Scientist: What surface does this antibody Fv cover on its target, the UPF0102 protein ELI_05985 from Erythrobacter litoralis?

The target sequence is: MKRQIAERSGRDGERRAALWLRAKGWSILAQRVKTPRGEIDLVAKRGKLVAFVEVKWRKTRAELDHAIDEYRLSRVAAAAEAIAHDYAQDGEDYRIDVILLAPGSFPRHIANAWQP

The starting Fv is: VH: QVQLVESGGGVVRPGRSLRLSCAASGFTFSTYAMNWVRQAPGKGLEWVAYIFNKEGFIYYRDSVKGRFTISRDDSKNTLYLQMNSLRTEDTAVYYCARAGEQISPSGYYYDPMDVWGLGTTVTVSS VL: DIVMTQSPLSLSVTPGEPASISCRSSQSLLDSYGNNYLDWYLQKPGHSPQLLIYLNSNRASGVPDRFSGSGSGTEYTLKISRVEAEDVGVYYCMQSSENPPTFGQGTKLEIK

Predicted structure:
């Protein structure tokens, strides 16, 4: 029960993030992409920029403001690097972005959240 | 060239309804979130409602929830505010405002209210 | 709701002199990524509001560089380095850290 609810909440968060990005003019190239180094929530593109997006969902804004999980972002970055050539072609940049969601709060989009 | 023009204001008695419209031009309306902000006579600004997509991202201030409905018609480049069960405290000039995407120097996407309409006046009185 | 408190509520300034407007929030507007969710607006007499500063320190397009924002957390300041006649109006700070967005009560700037 708890695991199914948490997984459903994660998919709902990913759908909301995708909806937000599409409304902002991003194309969603892929969702829930599995790689040898982990899963990427969303792959999105606008112009020549490809974003590998980690979606964070919490019950409140205060819970979203907890410290960044750098280990989790490093795993997302490793996964993105493994598949970047499939999405970001010559002349295109890619980066790791975070979208923060909480009920009743505006979405927050943090560009380039992973800086090693 | 970017322009927002509100209409539909008027004088009504408490308990009645009004629908405000905000006509947008000079930009791609469908890709911008929109706000309603009001200002009571001689008072400051008060945020009322926000819409980005009719399928999600709709927010209201608590005092208008259940009475006001924000909506948009992207094919007509028009934002709406349906105001039901109006109260005297709803008396104000109502502005629509575009949430125009900015990218901060640190790379943060942010949507401040960068373009405001001219306002339309709503008066609710006995 | 986050309460935004401005001071002073009214300010008279000689042209060419600096002006400073303070804004305090009932809780921090700073997130863990370093953003301060504080915007400044100007409403000139007889006009609708216009954006001056977003995220504390970034000037909106077309805003002169004599306007600057500073501060962090719960205390913010808008500075005008040399006040001009066109700067007359009511200045509002607004937080967007938490819904609902809320405004300060306004600071009226006048020329002496």
């Amino acid at each position: 029960m708890k695991r199914q609810i948490a997984e459903r909440s994660g998919r709902d968060g990913e759908r909301r993030a995708a909806l937000w990005l599409r409304a902002k003019g991003w194309s969603i190239l892929a969702q829930r992409v599995k790689t040898p180094r982990g899963e990427i929530d969303l792959v999105a593109k606008r112009g020549k920029l490809v974003a590998f997006v980690e979606v964070k969902w919490r019950k409140t804004r205060a819970e979203l403001d907890h410290a960044i999980d750098e280990y989790r972002l490093s795993r997302v970055a490793a996964a993105a690097e493994a598949i970047a050539h499939d999405y970001a072609q010559d002349g295109e940049d890619y980066r790791i972005d975070v979208i923060l969601l909480a009920p009743g709060s505006f979405p927050r989009h943090i560009a380039n959240a992973w800086q090693p | 060239q970017v322009q927002l023009v509100e209409s539909g204001g008027g004088v009504v008695r408490p308990g009645r309804s009004l629908r405000l419209s905000c006509a947008a031009s000079g930009f791609t309306f469908s890709t911008y979130a929109m706000n309603w902000v009001r200002q009571a006579p001689g008072k400051g600004l008060e945020w009322v409602a926000y819409i980005f997509n009719k399928e999600g991202f709709i927010y209201y201030r608590d005092s208008v929830k259940g009475r006001f409905t924000i909506s948009r018609d992207d094919s007509k480049n028009t934002l709406y505010l349906q105001m039901n069960s109006l109260r005297t405290e709803d008396t104000a000039v109502y502005y629509c405002a575009r949430a125009g995407e900015q990218i901060s120097p640190s790379g943060y996407y942010y949507d401040p209210m960068d373009v405001w309409g001219l306002g339309t006046t709503v008066t609710v009185s006995s | 709701d986050i309460v935004m408190t401005q001071s002073p509520l009214s300010l008279s300034v000689t042209p060419g002199e600096p002006a400073s407007i303070s804004c305090r929030s009932s809780q921090s507007l700073l997130d863990s990524y370093g953003n301060n969710y504080l915007d400044w607006y100007l409403q000139k007499p007889g006009h609708s509001p216009q954006l001056l500063i977003y995220l504390n320190s970034n000037r909106a397009s077309g805003v002169p560089d004599r306007f600057s924002g500073s501060g962090s957390g719960t205390e913010y300041t808008l500075k005008i380095s040399r006040v001009e006649a066109e700067d007359v109006g009511v200045y509002y700070c607004m937080q967007s850290s938490e819904n609902p967005p809320t405004f300060g009560q306004g600071t009226k700037l006048e020329i002496k």

Colleague: It covers a helix near the N terminus, a strand and loop near the C terminus, and a neighbouring helical stretch, where basic side chains mix with hydrophobic ones. Every structure and binding outcome here is predicted, not measured. Numbering is sequential along each chain; H: and L: mark the binder's heavy and light chains, and unprefixed residues belong to the target.

Scientist: Which direction does predicted affinity move with Y to F at position L:37?

Colleague: Upward, making this the running best. Either ring in this CDR-L1 position lies against R108, so the hydroxyl seems dispensable. H:E101 also stops packing against K24, but neither observation clearly explains the gain.

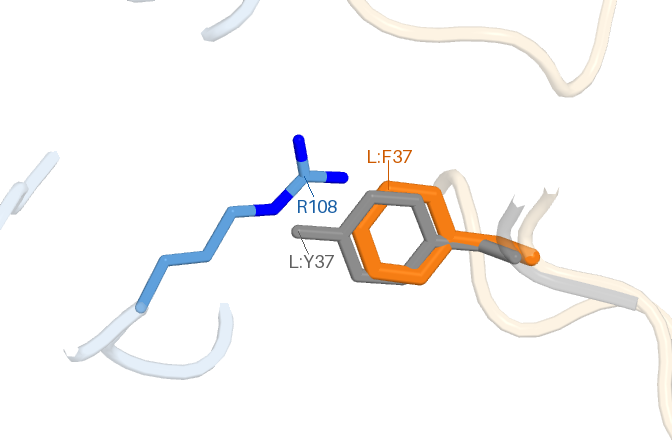
Y to F at position L:37 beside R108, with the old side chain gray, the new one orange and target residues blue. These views use one predicted model apiece and draw its polar contacts as dashes; only those that persist from model to model count as bonds in the text.

Scientist: Gain, loss or no change from Y to F at position L:33 with E to Y at position L:98?

Colleague: No real change is predicted, so neither is kept. Phenylalanine retains the hydrophobic contacts with I68, L100 and I110, but gives up D65 and a hydrogen bond to the L64 backbone. The new tyrosine rests against R61, possibly compensating.

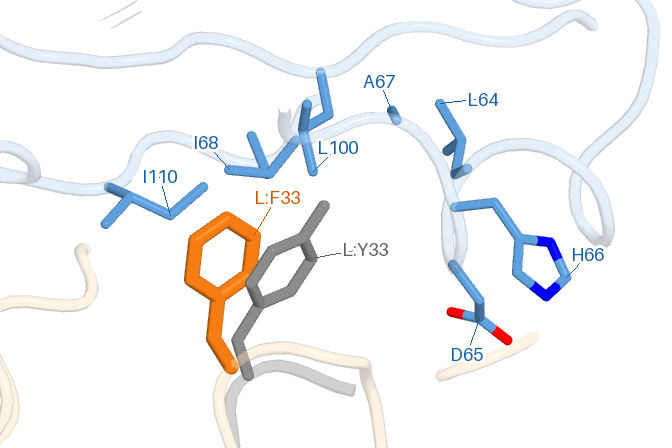
Y to F at position L:33, with L64, D65, I68, L100 and I110.

Scientist: Identify the impact of G to V at position H:56, S to G at position L:32 and S to R at position L:97.

Colleague: Modelled binding strength is essentially unaffected, and the running best stands. Valine reaches L19 and hydrogen bonds to R16 through its backbone, while glycine surrenders serine's hydrogen bond to D65. Arginine forms a salt bridge with D65 but sits near the positive R61, so benefits and costs may cancel.

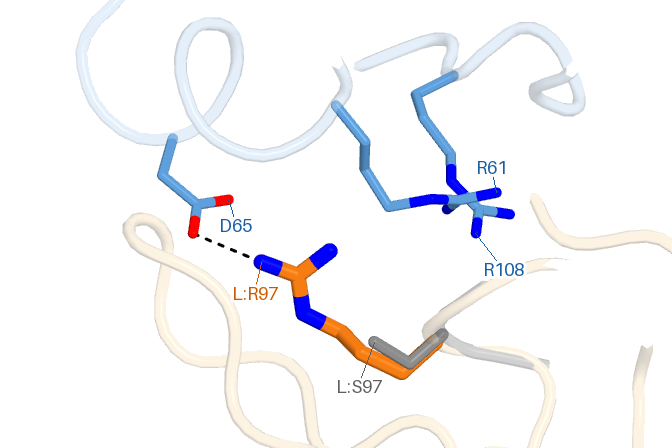
S to R at position L:97, with R61, D65 and R108.

Scientist: Would N to I at position H:53 leave it binding any differently from the running best?

Colleague: No, essentially no differently in the prediction, so asparagine stays. Isoleucine settles against L19 and A23, which asparagine only grazes, but this extra hydrophobic contact brings no evident benefit.

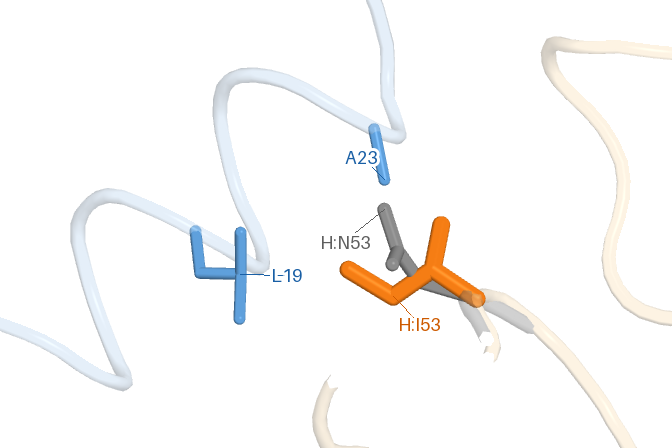
N to I at position H:53, with L19 and A23.

Scientist: Which way does affinity move with F to L at position H:52, G to F at position H:56 and Y to F at position H:109?

Colleague: Nowhere; computed affinity stays about level, and none is retained. Leucine covers W20, A23 and K24 as phenylalanine does, and H:F56 adds contact with L19. H:F109 loses the hydrogen bond to R95 but lies against it, still touching H109 and A111. Elsewhere, H:Y59 loses its bond to the S105 backbone.

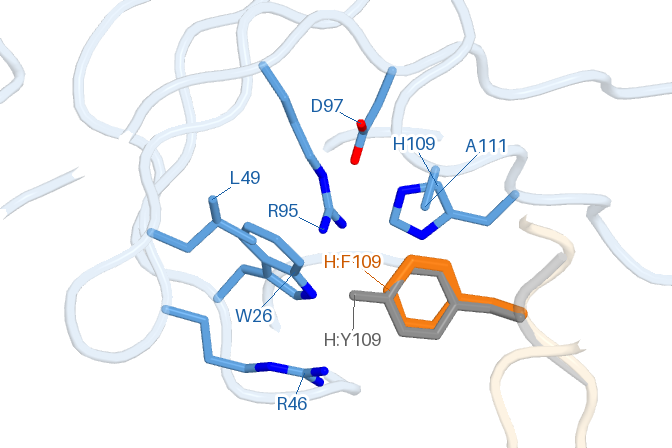
Y to F at position H:109, with R95, H109 and A111.

Scientist: Gain, loss or no change from Y to S at position H:32, Y to E at position H:109 and F to Y at position L:37?

Colleague: A large predicted loss, so all are dropped. Glutamate forms salt bridges with R46 and R95, but loses tyrosine's packing and its backbone pairing with H109. The backbone bond between H:G107 and A111 goes too, suggesting that CDR-H3 loosens from the target strand. Position H:32 has no steady contact either way, and restoring L:Y37 undoes an earlier gain, so the blame may be shared.

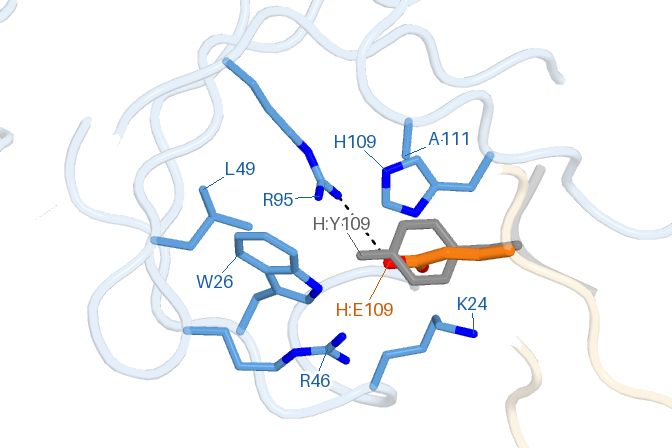
Y to E at position H:109, with R46, R95, H109 and A111.

Scientist: What is the impact of F to L at position H:52 alone?

Colleague: Predicted binding strength increases slightly, giving a new running best. Leucine keeps W20 and A23 while letting go of K24. A smaller hydrophobic side chain may fit this helix face a little more comfortably.

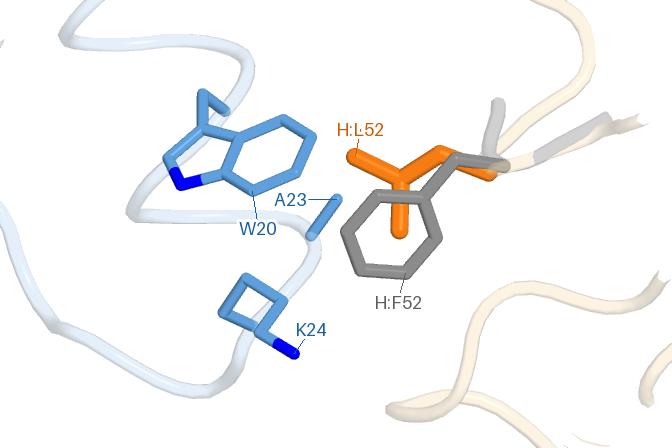
F to L at position H:52, with W20, A23 and K24.

Scientist: Would Y to L at position L:33 with N to S at position L:36 make it bind any differently?

Colleague: No, expected binding is much the same, and neither carries forward. Leucine holds on to I110 but loses I68, L100 and a hydrogen bond to the H66 backbone. Neither residue at L:36 makes steady contact. The contacts leave this tolerance unexplained.

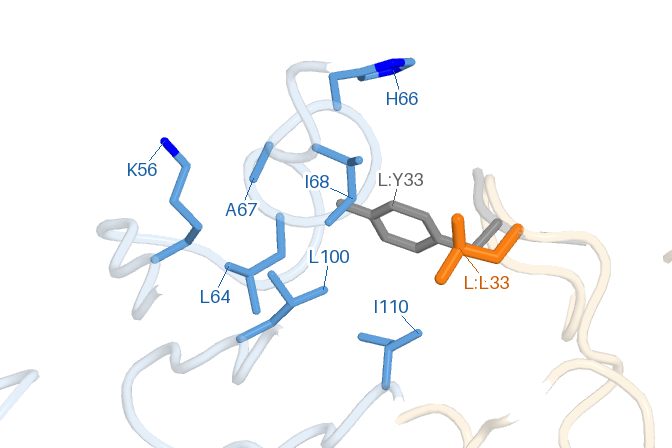
Y to L at position L:33, with H66, I68, L100 and I110.

Scientist: Where does affinity go with Y to E at position H:109 and S to T at position L:97?

Colleague: Sharply downward in the prediction, so the running best stands. Glutamate preserves the backbone pairing with H109 but loses R95 and A111. Threonine keeps the backbone bond to R61 and loses the one to R108, and L:F37 also comes off R108. Losing the aromatic ring is a plausible cause, though this trial does not isolate it.

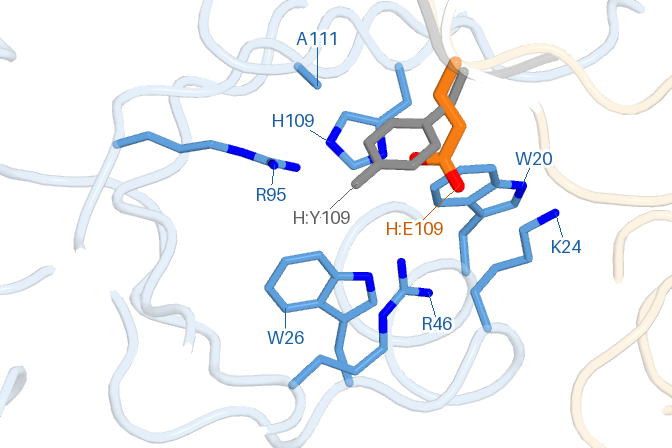
Y to E at position H:109, with R95, H109 and A111.

Scientist: Gain, loss or no change from K to P at position H:54, Y to L at position H:108 and S to Y at position L:97?

Colleague: A predicted gain, and all three enter the running best. L:Y97 adds packing against R61 while losing the backbone bond to R108. H:L108 only brushes R108 and I110, where tyrosine sits more closely. Proline, like lysine, makes no steady contact but may shape CDR-H2, whose neighbouring residues gain contacts with R16, L19 and K24. No single substitution can take the credit.

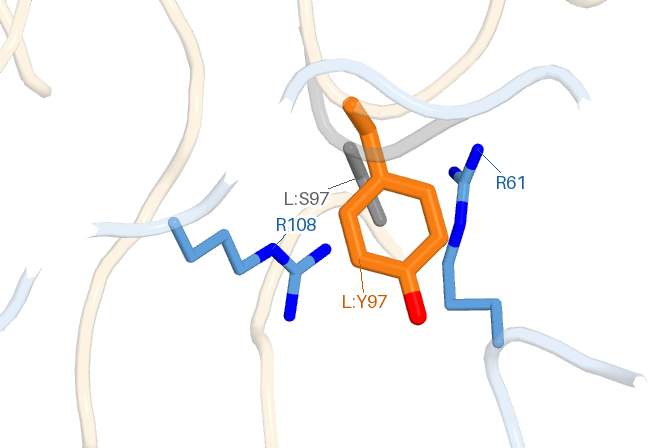
S to Y at position L:97, with R61 and R108.

Scientist: Identify the impact of N to G at position H:53, Y to E at position H:109 and E to Y at position L:98.

Colleague: Computed binding strength decreases, and none is kept. Glycine gives up L19, while L:Y98 leans on R61. H:E109 loses R95 and A111 and pairs with K24 as H:E101 loses its own bridge there, so the new charge may simply displace an existing partner.

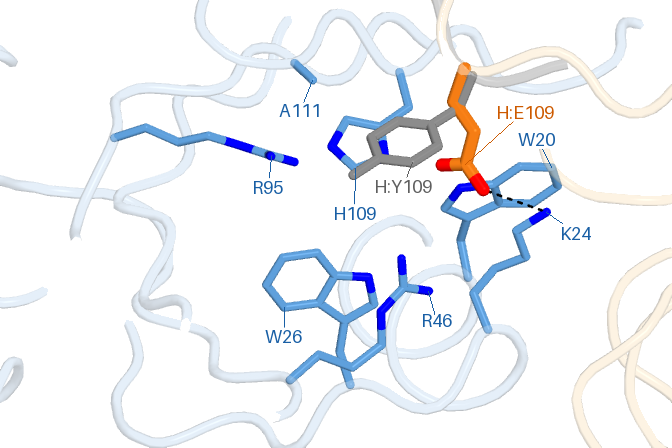
Y to E at position H:109, with K24, R95, H109 and A111.

Scientist: Would L to S at position H:108 change how it binds?

Colleague: Yes, it is predicted to bind more weakly, so leucine stays. Leucine skims R108, H109 and I110, and serine only the latter two. Such light contacts explain little, though nonpolar bulk may help cover the strand or support CDR-H3.

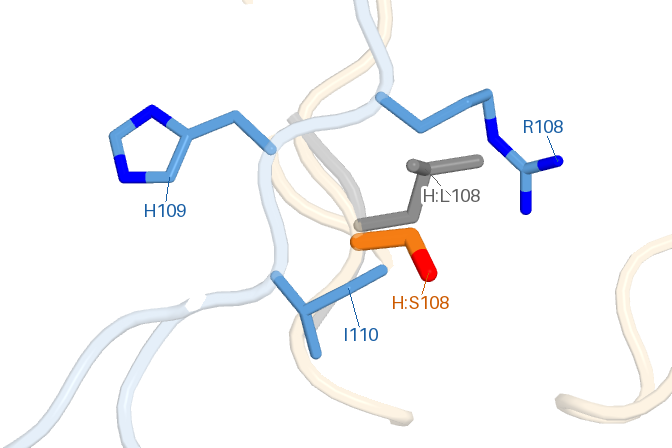
L to S at position H:108, with R108, H109 and I110.

Scientist: Which direction does affinity take with E to F at position H:101, Y to E at position H:109 and Y to G at position L:97?

Colleague: Far downward, as modelled, and all are discarded. H:F101 touches R46 but cannot replace the salt bridges to K24 and R46. H:E109 bridges to R46 and R95, yet loses A111 and approaches the negative D97. Glycine removes the packing against R61 while adding a backbone bond to R108. Each substitution could contribute.

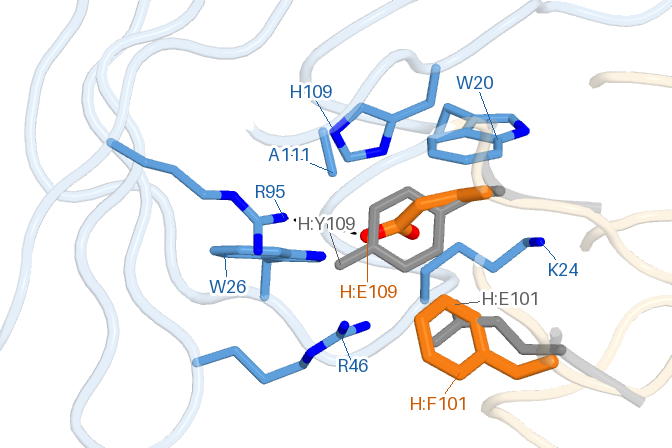
Y to E at position H:109 and E to F at position H:101, with K24, R46, R95 and H109.

Scientist: Gain, loss or no change from G to V at position H:56, S to G at position L:32 and Y to R at position L:97?

Colleague: A slight predicted gain, and this becomes the running best. Arginine stays against R61 despite their like charges and adds a salt bridge to D65. L:G32 bonds to D65 through its backbone, and L:Y33 gains contacts with L64 and D65. Valine loses glycine's bond to R16 and hardly reaches L19. These same residues make no difference in the earlier background, so their value seems to depend on context.

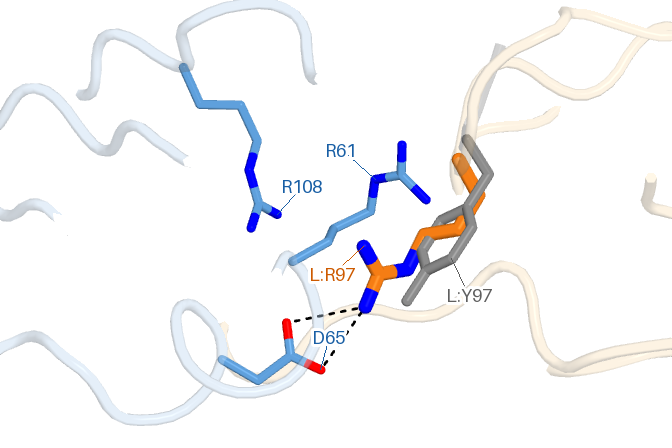
Y to R at position L:97, with R61, D65 and R108.

Scientist: What does L to I at position H:52 do to binding strength?

Colleague: It is predicted to be essentially unaffected, so the running best keeps leucine. Both isomers cover W20, A23 and K24, consistent with their similar size and hydrophobicity. Elsewhere, L:E98 loses its packing and salt bridge with R61.

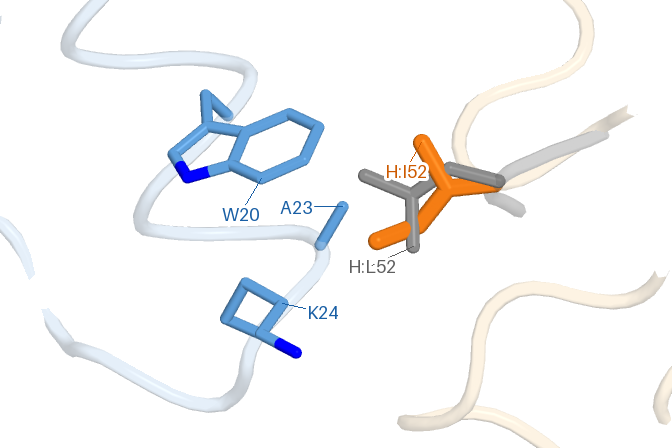
L to I at position H:52, with W20, A23 and K24.

Scientist: Would A to G at position H:33 together with L to I at position H:52 leave it binding any differently?

Colleague: Yes, slightly more strongly in the prediction, and both are kept. Isoleucine makes the same contacts as leucine, and H:E101 gains packing against K24. Since isoleucine alone changes little, glycine appears to make the difference. Neither residue at H:33 steadily touches the target, so the effect is probably indirect.

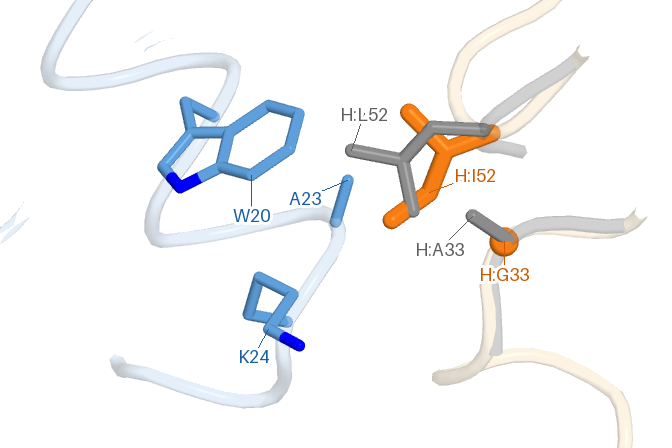
L to I at position H:52 and A to G at position H:33, with W20, A23 and K24.

Scientist: Which design is best overall?

Colleague: That last one, which is predicted to bind far better than the start. It carries H:G33, H:I52, H:P54, H:V56, H:L108, L:G32, L:F37 and L:R97.

Its sequence is: VH: QVQLVESGGGVVRPGRSLRLSCAASGFTFSTYGMNWVRQAPGKGLEWVAYIINPEVFIYYRDSVKGRFTISRDDSKNTLYLQMNSLRTEDTAVYYCARAGEQISPSGLYYDPMDVWGLGTTVTVSS VL: DIVMTQSPLSLSVTPGEPASISCRSSQSLLDGYGNNFLDWYLQKPGHSPQLLIYLNSNRASGVPDRFSGSGSGTEYTLKISRVEAEDVGVYYCMQSRENPPTFGQGTKLEIK

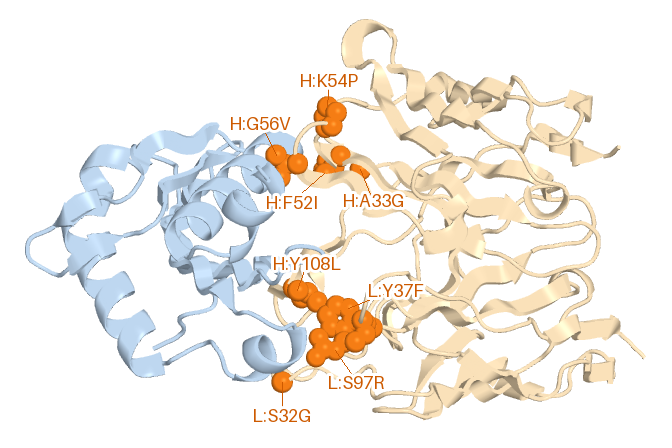
The whole final complex, with the target pale blue, the binder pale orange and side chains that differ from the start as orange spheres.

Scientist: So what does this target want from a binder?

Colleague: The predictions favor hydrophobic cover for the helix from R16 to K24, with a branched aliphatic residue at H:52 alongside H:V56 and H:F57. H:Y50 and H:Y59 lie against F106, and the acidic H:E101 and H:D111 meet K24, with H:E101 also bridging to R46. Along the strand, they favor backbone pairing from H:G107 and an aromatic residue at H:109, with leucine over serine at H:108.

On the light chain, they favor phenylalanine over tyrosine at L:37, against R108. Tyrosine or arginine at L:97 can pack against R61, and arginine also reaches D65, although both bring gains only alongside other substitutions.

The main thing to avoid is glutamate at H:109. Despite the basic residues nearby, every combination containing it is predicted to bind more weakly, even when it forms new salt bridges.